# Designing a nanobody against a DUF2314 domain

The target is a DUF2314 domain-containing protein from Cellvibrionales: MWDDPVLTNIEEHFWENRNGEVEQQKNPETFDIPSKEIRINLKRGQAAKLAFDIQTQDEDGSVQVSGERMWVIVLKKTKGHFLGILDNEPGCIEPGSGYLETGCKLWFKPEHVIGIDNPPMDYLTSSYPNEFST

The starting nanobody, numbered sequentially along its chain, is: QVQLVESGGGLVQSGDSLRLSCTASGRYISYYDKGWYRQAPGKRRELVADIDSGGSTIYADSVKGRFTISRDNTKDTVYLQMNSLKPEDTAVYYCNAWGGMWRSDYWGKGTQVTVSS

Co-folded model of the target and the binder:
Amino acid sequence: MWDDPVLTNIEEHFWENRNGEVEQQKNPETFDIPSKEIRINLKRGQAAKLAFDIQTQDEDGSVQVSGERMWVIVLKKTKGHFLGILDNEPGCIEPGSGYLETGCKLWFKPEHVIGIDNPPMDYLTSSYPNEFST
Amino acid sequence: QVQLVESGGGLVQSGDSLRLSCTASGRYISYYDKGWYRQAPGKRRELVADIDSGGSTIYADSVKGRFTISRDNTKDTVYLQMNSLKPEDTAVYYCNAWGGMWRSDYWGKGTQVTVSS
């Protein structure tokens, strides 16, 4: 079965990832990201920090876009894209909304990566047993 | 576990300043990303500012230039300096810590900020 990476966009999906390389160029004094070599070479089980722009609606119908930085556990790389699983709960969305929540899978590119970390294997196996096993 | 306690909220007039504090307890708290969210009645909770473990910051467009987030790792405390306050800033402000590789998100109970015209 083919995996065809699909990036989100805010108009169709109500959220998207910010390009971290663009953000670094805009704010070089305050916004720093891992080197391109490090970002391209992310492996299964590492965590990538991504910047999310998330569209929400207030009770009066007003539309807002809120930015959040959240962690995504890398599952695999294919066709220049990473598949990952969201490891944080979005702070601006009600739980159970269905369009972005902890445990959902998402595609991203090296240019979206603004941070990297290495979760312990026992965290991965306990939190995502369908993806990681001993 | 991580616990977060906010302080510094209150009632002020338009144009005033306030400084919010969030004191964290728990092991390795300096390695967490920390941020401030706010929620006014009838509105969704929105990110105001965050600061990552390396000191990189982001701000909501509505507060850029007026608010400053900072951290003091010796006190395990994150601050939000709020200058030039407007009635639109009225909300409950929540401290949030997230992004520990083996931890869930943590939230404080919130502190009320009210800005009268």

Nothing here rests on measurement; every structure and every effect on binding is a prediction.

## CDR2 and the target's basic residues

Are D50Q and T57N, both in the nanobody's CDR2, predicted to improve, impair or maintain binding? They likely impair it greatly, so the starting design remains the parent, the best so far on which each round builds. D50 forms a salt bridge with R69 on a target strand, while T57 only grazes target T30 and R69. The variant has no reliable pose to inspect, but glutamine lacks the charge for that bridge, making D50Q the stronger suspect.

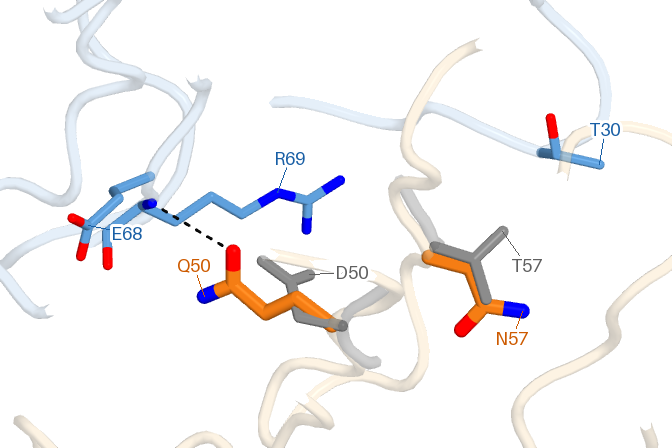
D50Q and T57N are shown beside target T30, E68 and R69, with old side chains gray, new ones orange and target residues blue. In every panel, a dashed line is a polar contact in that particular model; a bond that most other predictions lack is treated as absent in the text.

What do D52I in CDR2 and R103Y in CDR3 do to the interaction? They are predicted to loosen it severely, and neither is kept. In the parent, D52 pairs with both K49 and R69 of the target, whereas R103 merely brushes target Y123. Again no convincing pose emerges. Putting a hydrocarbon where an acid meets positive charges is a plausible cause, though R103Y may contribute.

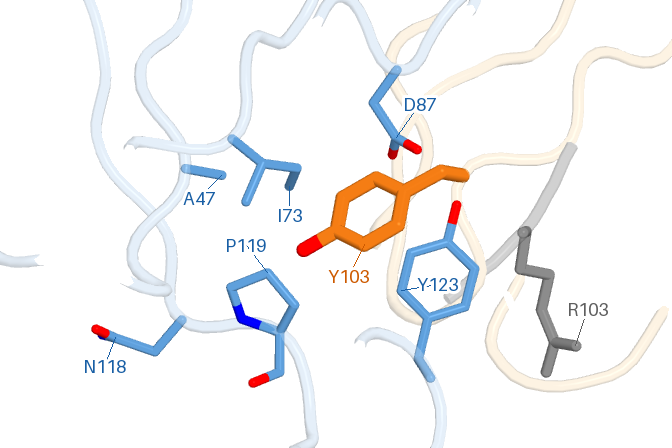
R103Y is shown near target D87, N118, P119 and Y123, with the variant laid onto the parent's pose.

## The CDR3 tip and the CDR2 flank

Is a variant with the CDR3 mutations M101G and R103K predicted to bind less well than the parent? No, better binding is predicted, and this becomes the new parent. M101 only skims target D117, P119 and P120, but G101 hydrogen-bonds through its backbone to target loop residue D87. K103 forms a salt bridge with target D117, and the backbone of nearby G99 gains a hydrogen bond to target N88. The loop seems to settle more closely against the target, although the credit cannot be divided between the mutations.

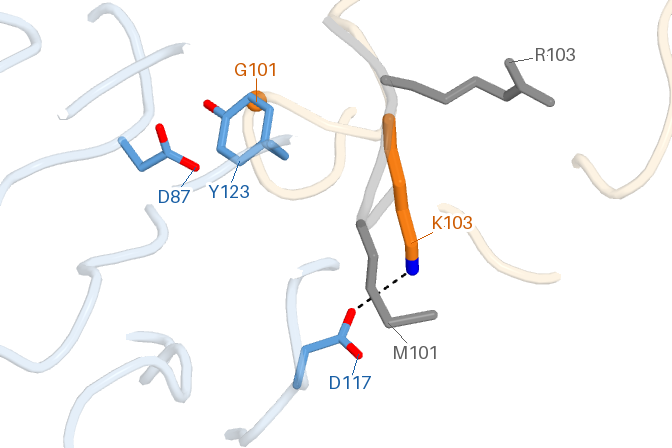
M101G and R103K are shown with target D87, D117 and Y123, with the old binder laid onto the new pose.

Are S56D and I58F in CDR2 expected to improve, impair or maintain binding? They likely improve it, and both carry forward. I58 rests on target F31 and R69, and the larger F58 extends that contact to target R18, G67 and E68. A flat aromatic ring suits such a surface, since it can lie against backbone and arginine side chains. D56 repeats the serine's hydrogen bonds to target D32 and R69, so F58 is the more probable source of the gain. Meanwhile, the nanobody's D52 gives up its bridge to target R69 but keeps K49.

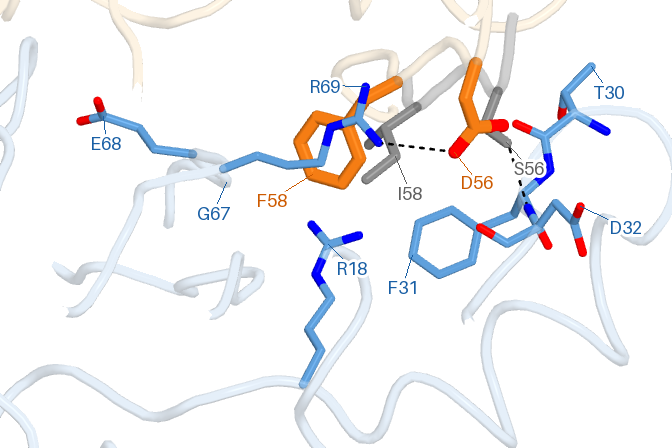
I58F and S56D are shown among target R18, T30, F31, D32, G67, E68 and R69.

How do D56L in CDR2 and G101E in CDR3 affect the interaction? They loosen it sharply in the prediction, so the parent stands. Leucine cannot keep the side-chain hydrogen bond from position 56 to the backbone of target D32. E101 loses glycine's bond to target D87 and finds no steady partner, perhaps because it brings negative charge to an acidic patch. The nanobody's W98 and G99 also lose their hydrogen bonds to the target, so the disruption spreads along CDR3.

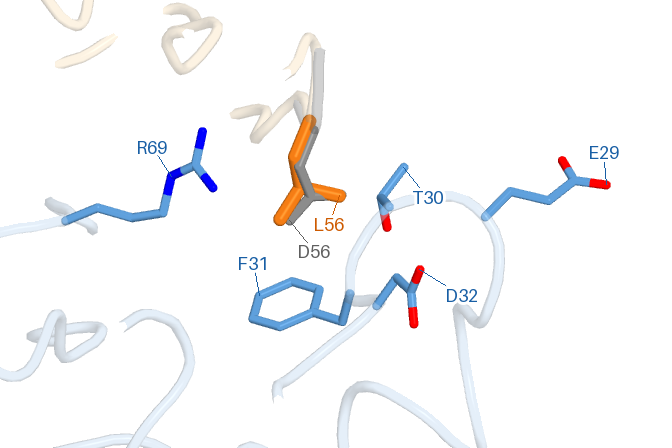
D56L is shown beside target E29, T30, F31, D32 and R69.

## The surfaces around target T30 and W71

Is a variant with T57I in CDR2 and G100S in CDR3 expected to bind less well than the parent? No, comparable binding is expected, and the parent is retained. G100 has only glancing contacts, while S100 rests against target W71. However, I57 loses the backbone hydrogen bond that threonine makes with target T30, and the nanobody's F58 slips off target E68. Small gains and losses may be cancelling.

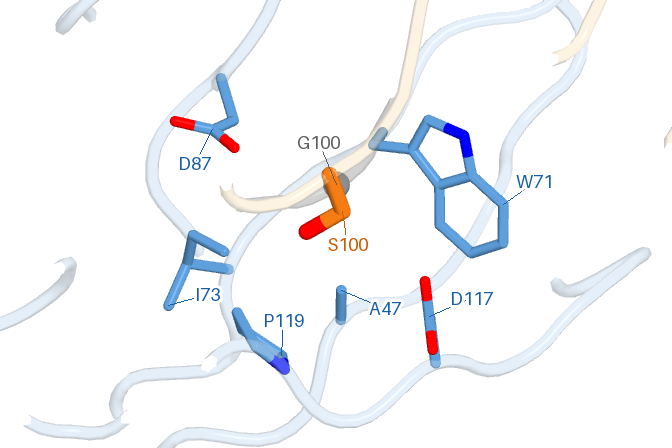
G100S is shown near target A47, W71, D87, D117 and P119.

Are T57D in CDR2 and W98S in CDR3 predicted to improve, impair or maintain binding? They likely impair it, and both are dropped. D57 loses the backbone bond to target T30. W98 donates a hydrogen bond to the backbone of target R69 and lies against target N88, and the much smaller serine replaces neither contact. The nanobody's W102 picks up packing on target A47 and D117, apparently too little to compensate.

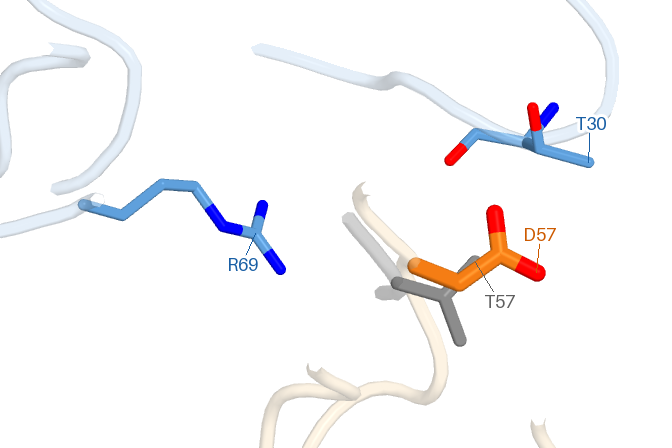
T57D is shown next to target T30 and R69.

What do D56S, which restores the original CDR2 residue, and G100S in CDR3 do to the interaction? They are predicted to tighten it, giving a new parent. D56 bonds to the backbone of target D32. S56 reaches the backbone of target T30 instead and adds a side-chain hydrogen bond to target R69. In place of glycine's faint contacts, S100 packs on target W71 and hydrogen-bonds to target D117. A short hydroxyl side chain seems well suited to both sites, but G100S brought no clear gain alongside T57I, so the credit stays with the pair.

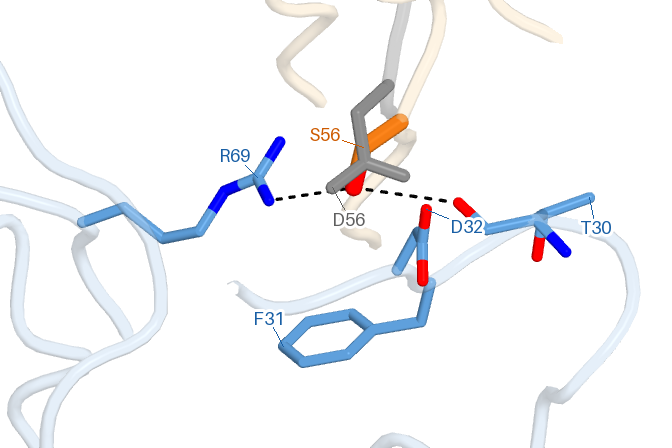
D56S is shown with target T30, F31, D32 and R69.

Is weaker binding predicted for T57D in CDR2 combined with S100A in CDR3? No, binding is predicted to stay about level, and the parent is unchanged. The nanobody's positions 56 and 57 both lose their bonds to target T30. A100 cannot hydrogen-bond to target D117 as serine does, yet still packs against it and W71. These hydrogen bonds therefore look dispensable. The tolerance of T57D here also points to W98S as the main cause of the earlier decline.

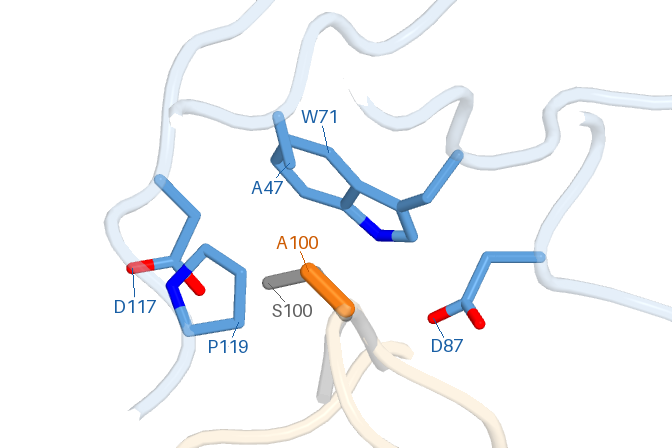
S100A is shown near target A47, W71, D87, D117 and P119.

## CDR3's acidic surroundings and the target strand beside CDR2

Are G99D and S100N in CDR3 expected to improve, impair or maintain binding? They likely impair it, and neither is kept. D99 retains glycine's backbone bond to target N88 but places a negative charge close to target D117. N100 packs on target A47, W71 and D117 without serine's hydrogen bond, and neighboring G101 loses its bond to target D87. Repulsion and crowding are both reasonable explanations.

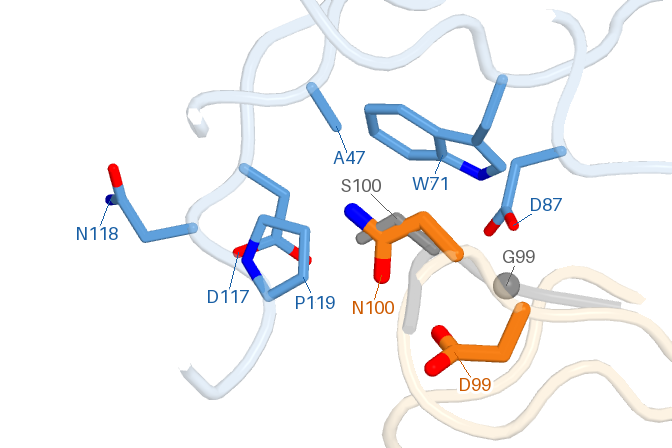
S100N and G99D are shown among target A47, W71, D87, D117, N118 and P119.

What happens to the interaction with S100G and G101A in CDR3? Nothing notable is predicted; it holds, and so does the parent. G100 gives up serine's contacts with target W71 and D117. A101 preserves the backbone bonding to target D87 and reaches Y123 on a target helix, while the nanobody's W102 gains packing on target A47, D117 and P119. The loop appears able to trade one set of contacts for another.

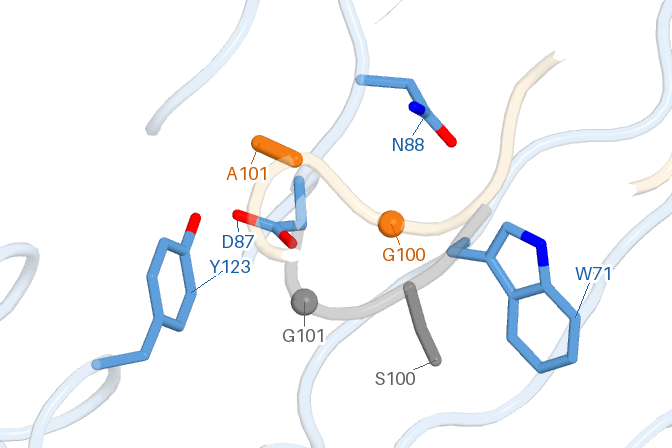
G101A and S100G are shown with target W71, D87, N88 and Y123, with the old binder laid onto the new pose.

Is a variant with F58M in CDR2 and S100R in CDR3 expected to bind less well than the parent? Yes, much weaker binding is expected, so both are discarded. Methionine keeps the ring's contacts with target G67, E68 and R69 but misses R18 and A51, and CDR2 loses its bonds to target T30. R100 swaps serine's hydrogen bond to target D117 for a salt bridge, which does not rescue the variant. The missing ring or arginine's bulk could be responsible.

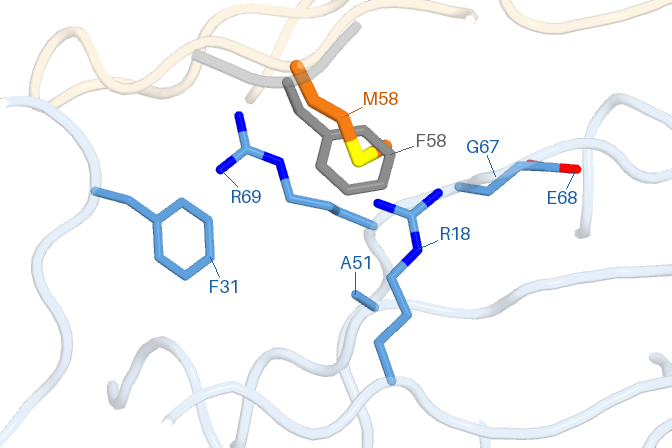
F58M is shown against target R18, F31, A51, G67, E68 and R69.

Are D50W and S56R in CDR2 predicted to improve, impair or maintain binding? They likely impair it severely, and the parent stays. W50 packs on target R69 but forfeits the salt bridge. R56 trades serine's bonds to target T30 and R69 for packing on F31 and D32 and hydrogen bonds to the backbone of D32 and I114. It also brings positive charge near target K49. Both mutations make CDR2 less negative opposite basic residues, which probably outweighs the added contact.

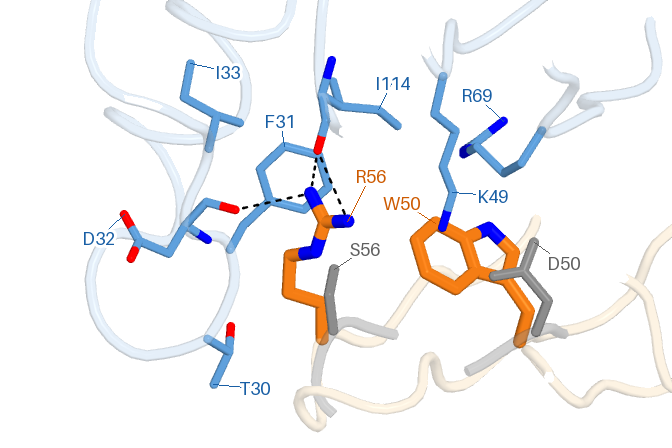
S56R and D50W are shown among target T30, F31, D32, K49, R69 and I114.

## The surfaces around target E89, Y123 and T30

What do G101H and D105N in CDR3 do to the interaction? It is predicted to hold without notable change, and the parent is kept. H101 exchanges the bond to target D87 for one to the backbone of target N118, and packs on target P119 and P120. D105 hardly meets target E89, while neutral N105 hydrogen-bonds to its backbone. Position 101 seems to have room for a large residue, so size alone is unlikely to explain the result with glutamate.

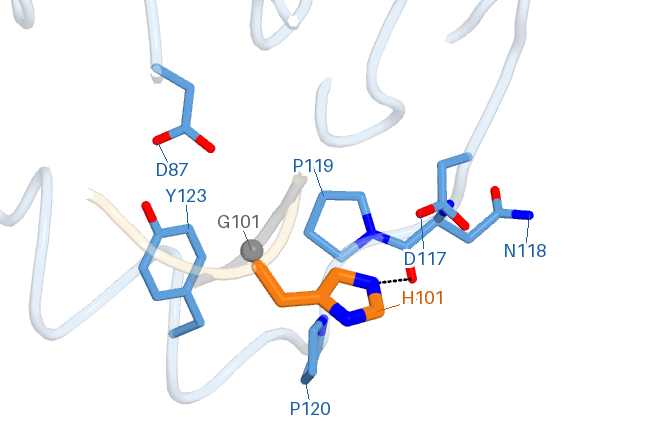
G101H is shown near target D87, D117, N118, P119, P120 and Y123.

Is a variant with T57I in CDR2 and W102F in CDR3 predicted to bind less well than the parent? No, similar binding is predicted, and neither mutation is adopted. I57 keeps threonine's backbone bond to target T30 and adds packing there, though the nanobody's S56 loses its own bond to that residue. F102, like tryptophan, only grazes target Y123. Both side chains appear peripheral.

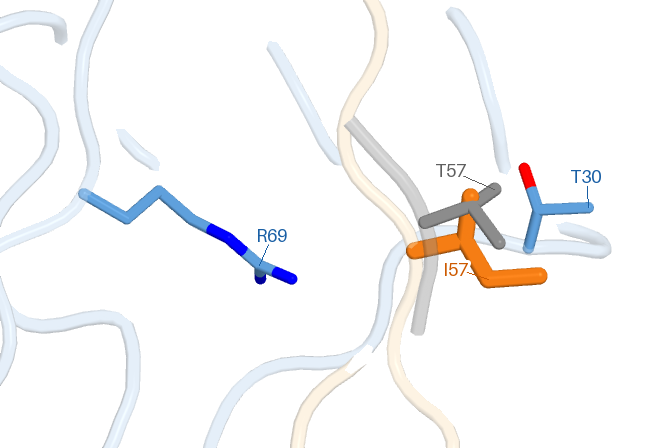
T57I is shown beside target T30 and R69.

## What the target wants

The best design overall comes from the D56S and G100S round. It differs from the start by I58F, G100S, M101G and R103K, and is predicted to bind far better, in a confidently modelled pose.

Its sequence is: QVQLVESGGGLVQSGDSLRLSCTASGRYISYYDKGWYRQAPGKRRELVADIDSGGSTFYADSVKGRFTISRDNTKDTVYLQMNSLKPEDTAVYYCNAWGSGWKSDYWGKGTQVTVSS

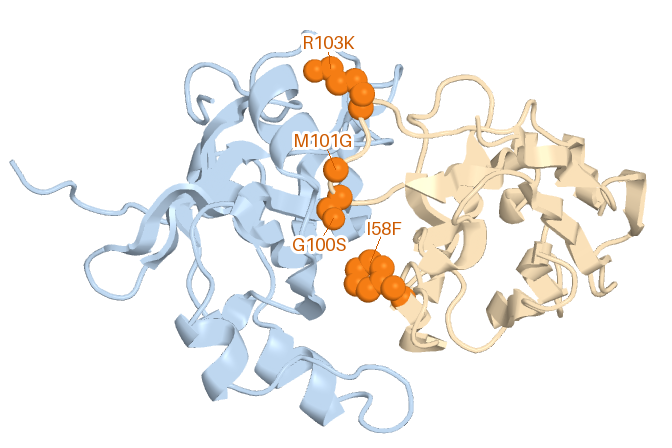
The whole final complex is shown with the target pale blue, the nanobody pale orange and the side chains that differ from the start as orange spheres.

Opposite target K49 and R69, the predictions favor acids at nanobody positions 50 and 52, joined by D33 in CDR1, which pairs with target K49. They also favor a short polar residue at 56 and an aromatic ring at 58 to cover the target strand from G67 to R69. Because mutations always come in pairs, these individual preferences are inferences.

In CDR3, the predictions favor keeping W98 against the backbone of target R69, followed by small uncharged residues that bring the loop up to target N88, W71, D117 and D87. Glycine, serine and glycine fill positions 99 to 101 in the best design, though 101 also accepts alanine or histidine. K103 arrives with a gain but holds no firm contact in the final model, and positions 57, 102 and 105 look tolerant.

The framework contributes too, although no round tests it. Nanobody residues G42 to R44 meet target T56 to E59 and E94, while Y37, R45, L47 and W107 engage target E68 or G91.

The changes to avoid, judging by the predictions, are removing the CDR2 acids, putting leucine or arginine at 56, shrinking W98 or F58, enlarging position 100 beyond serine, and adding acids at 99 or 101 near target D87 and D117.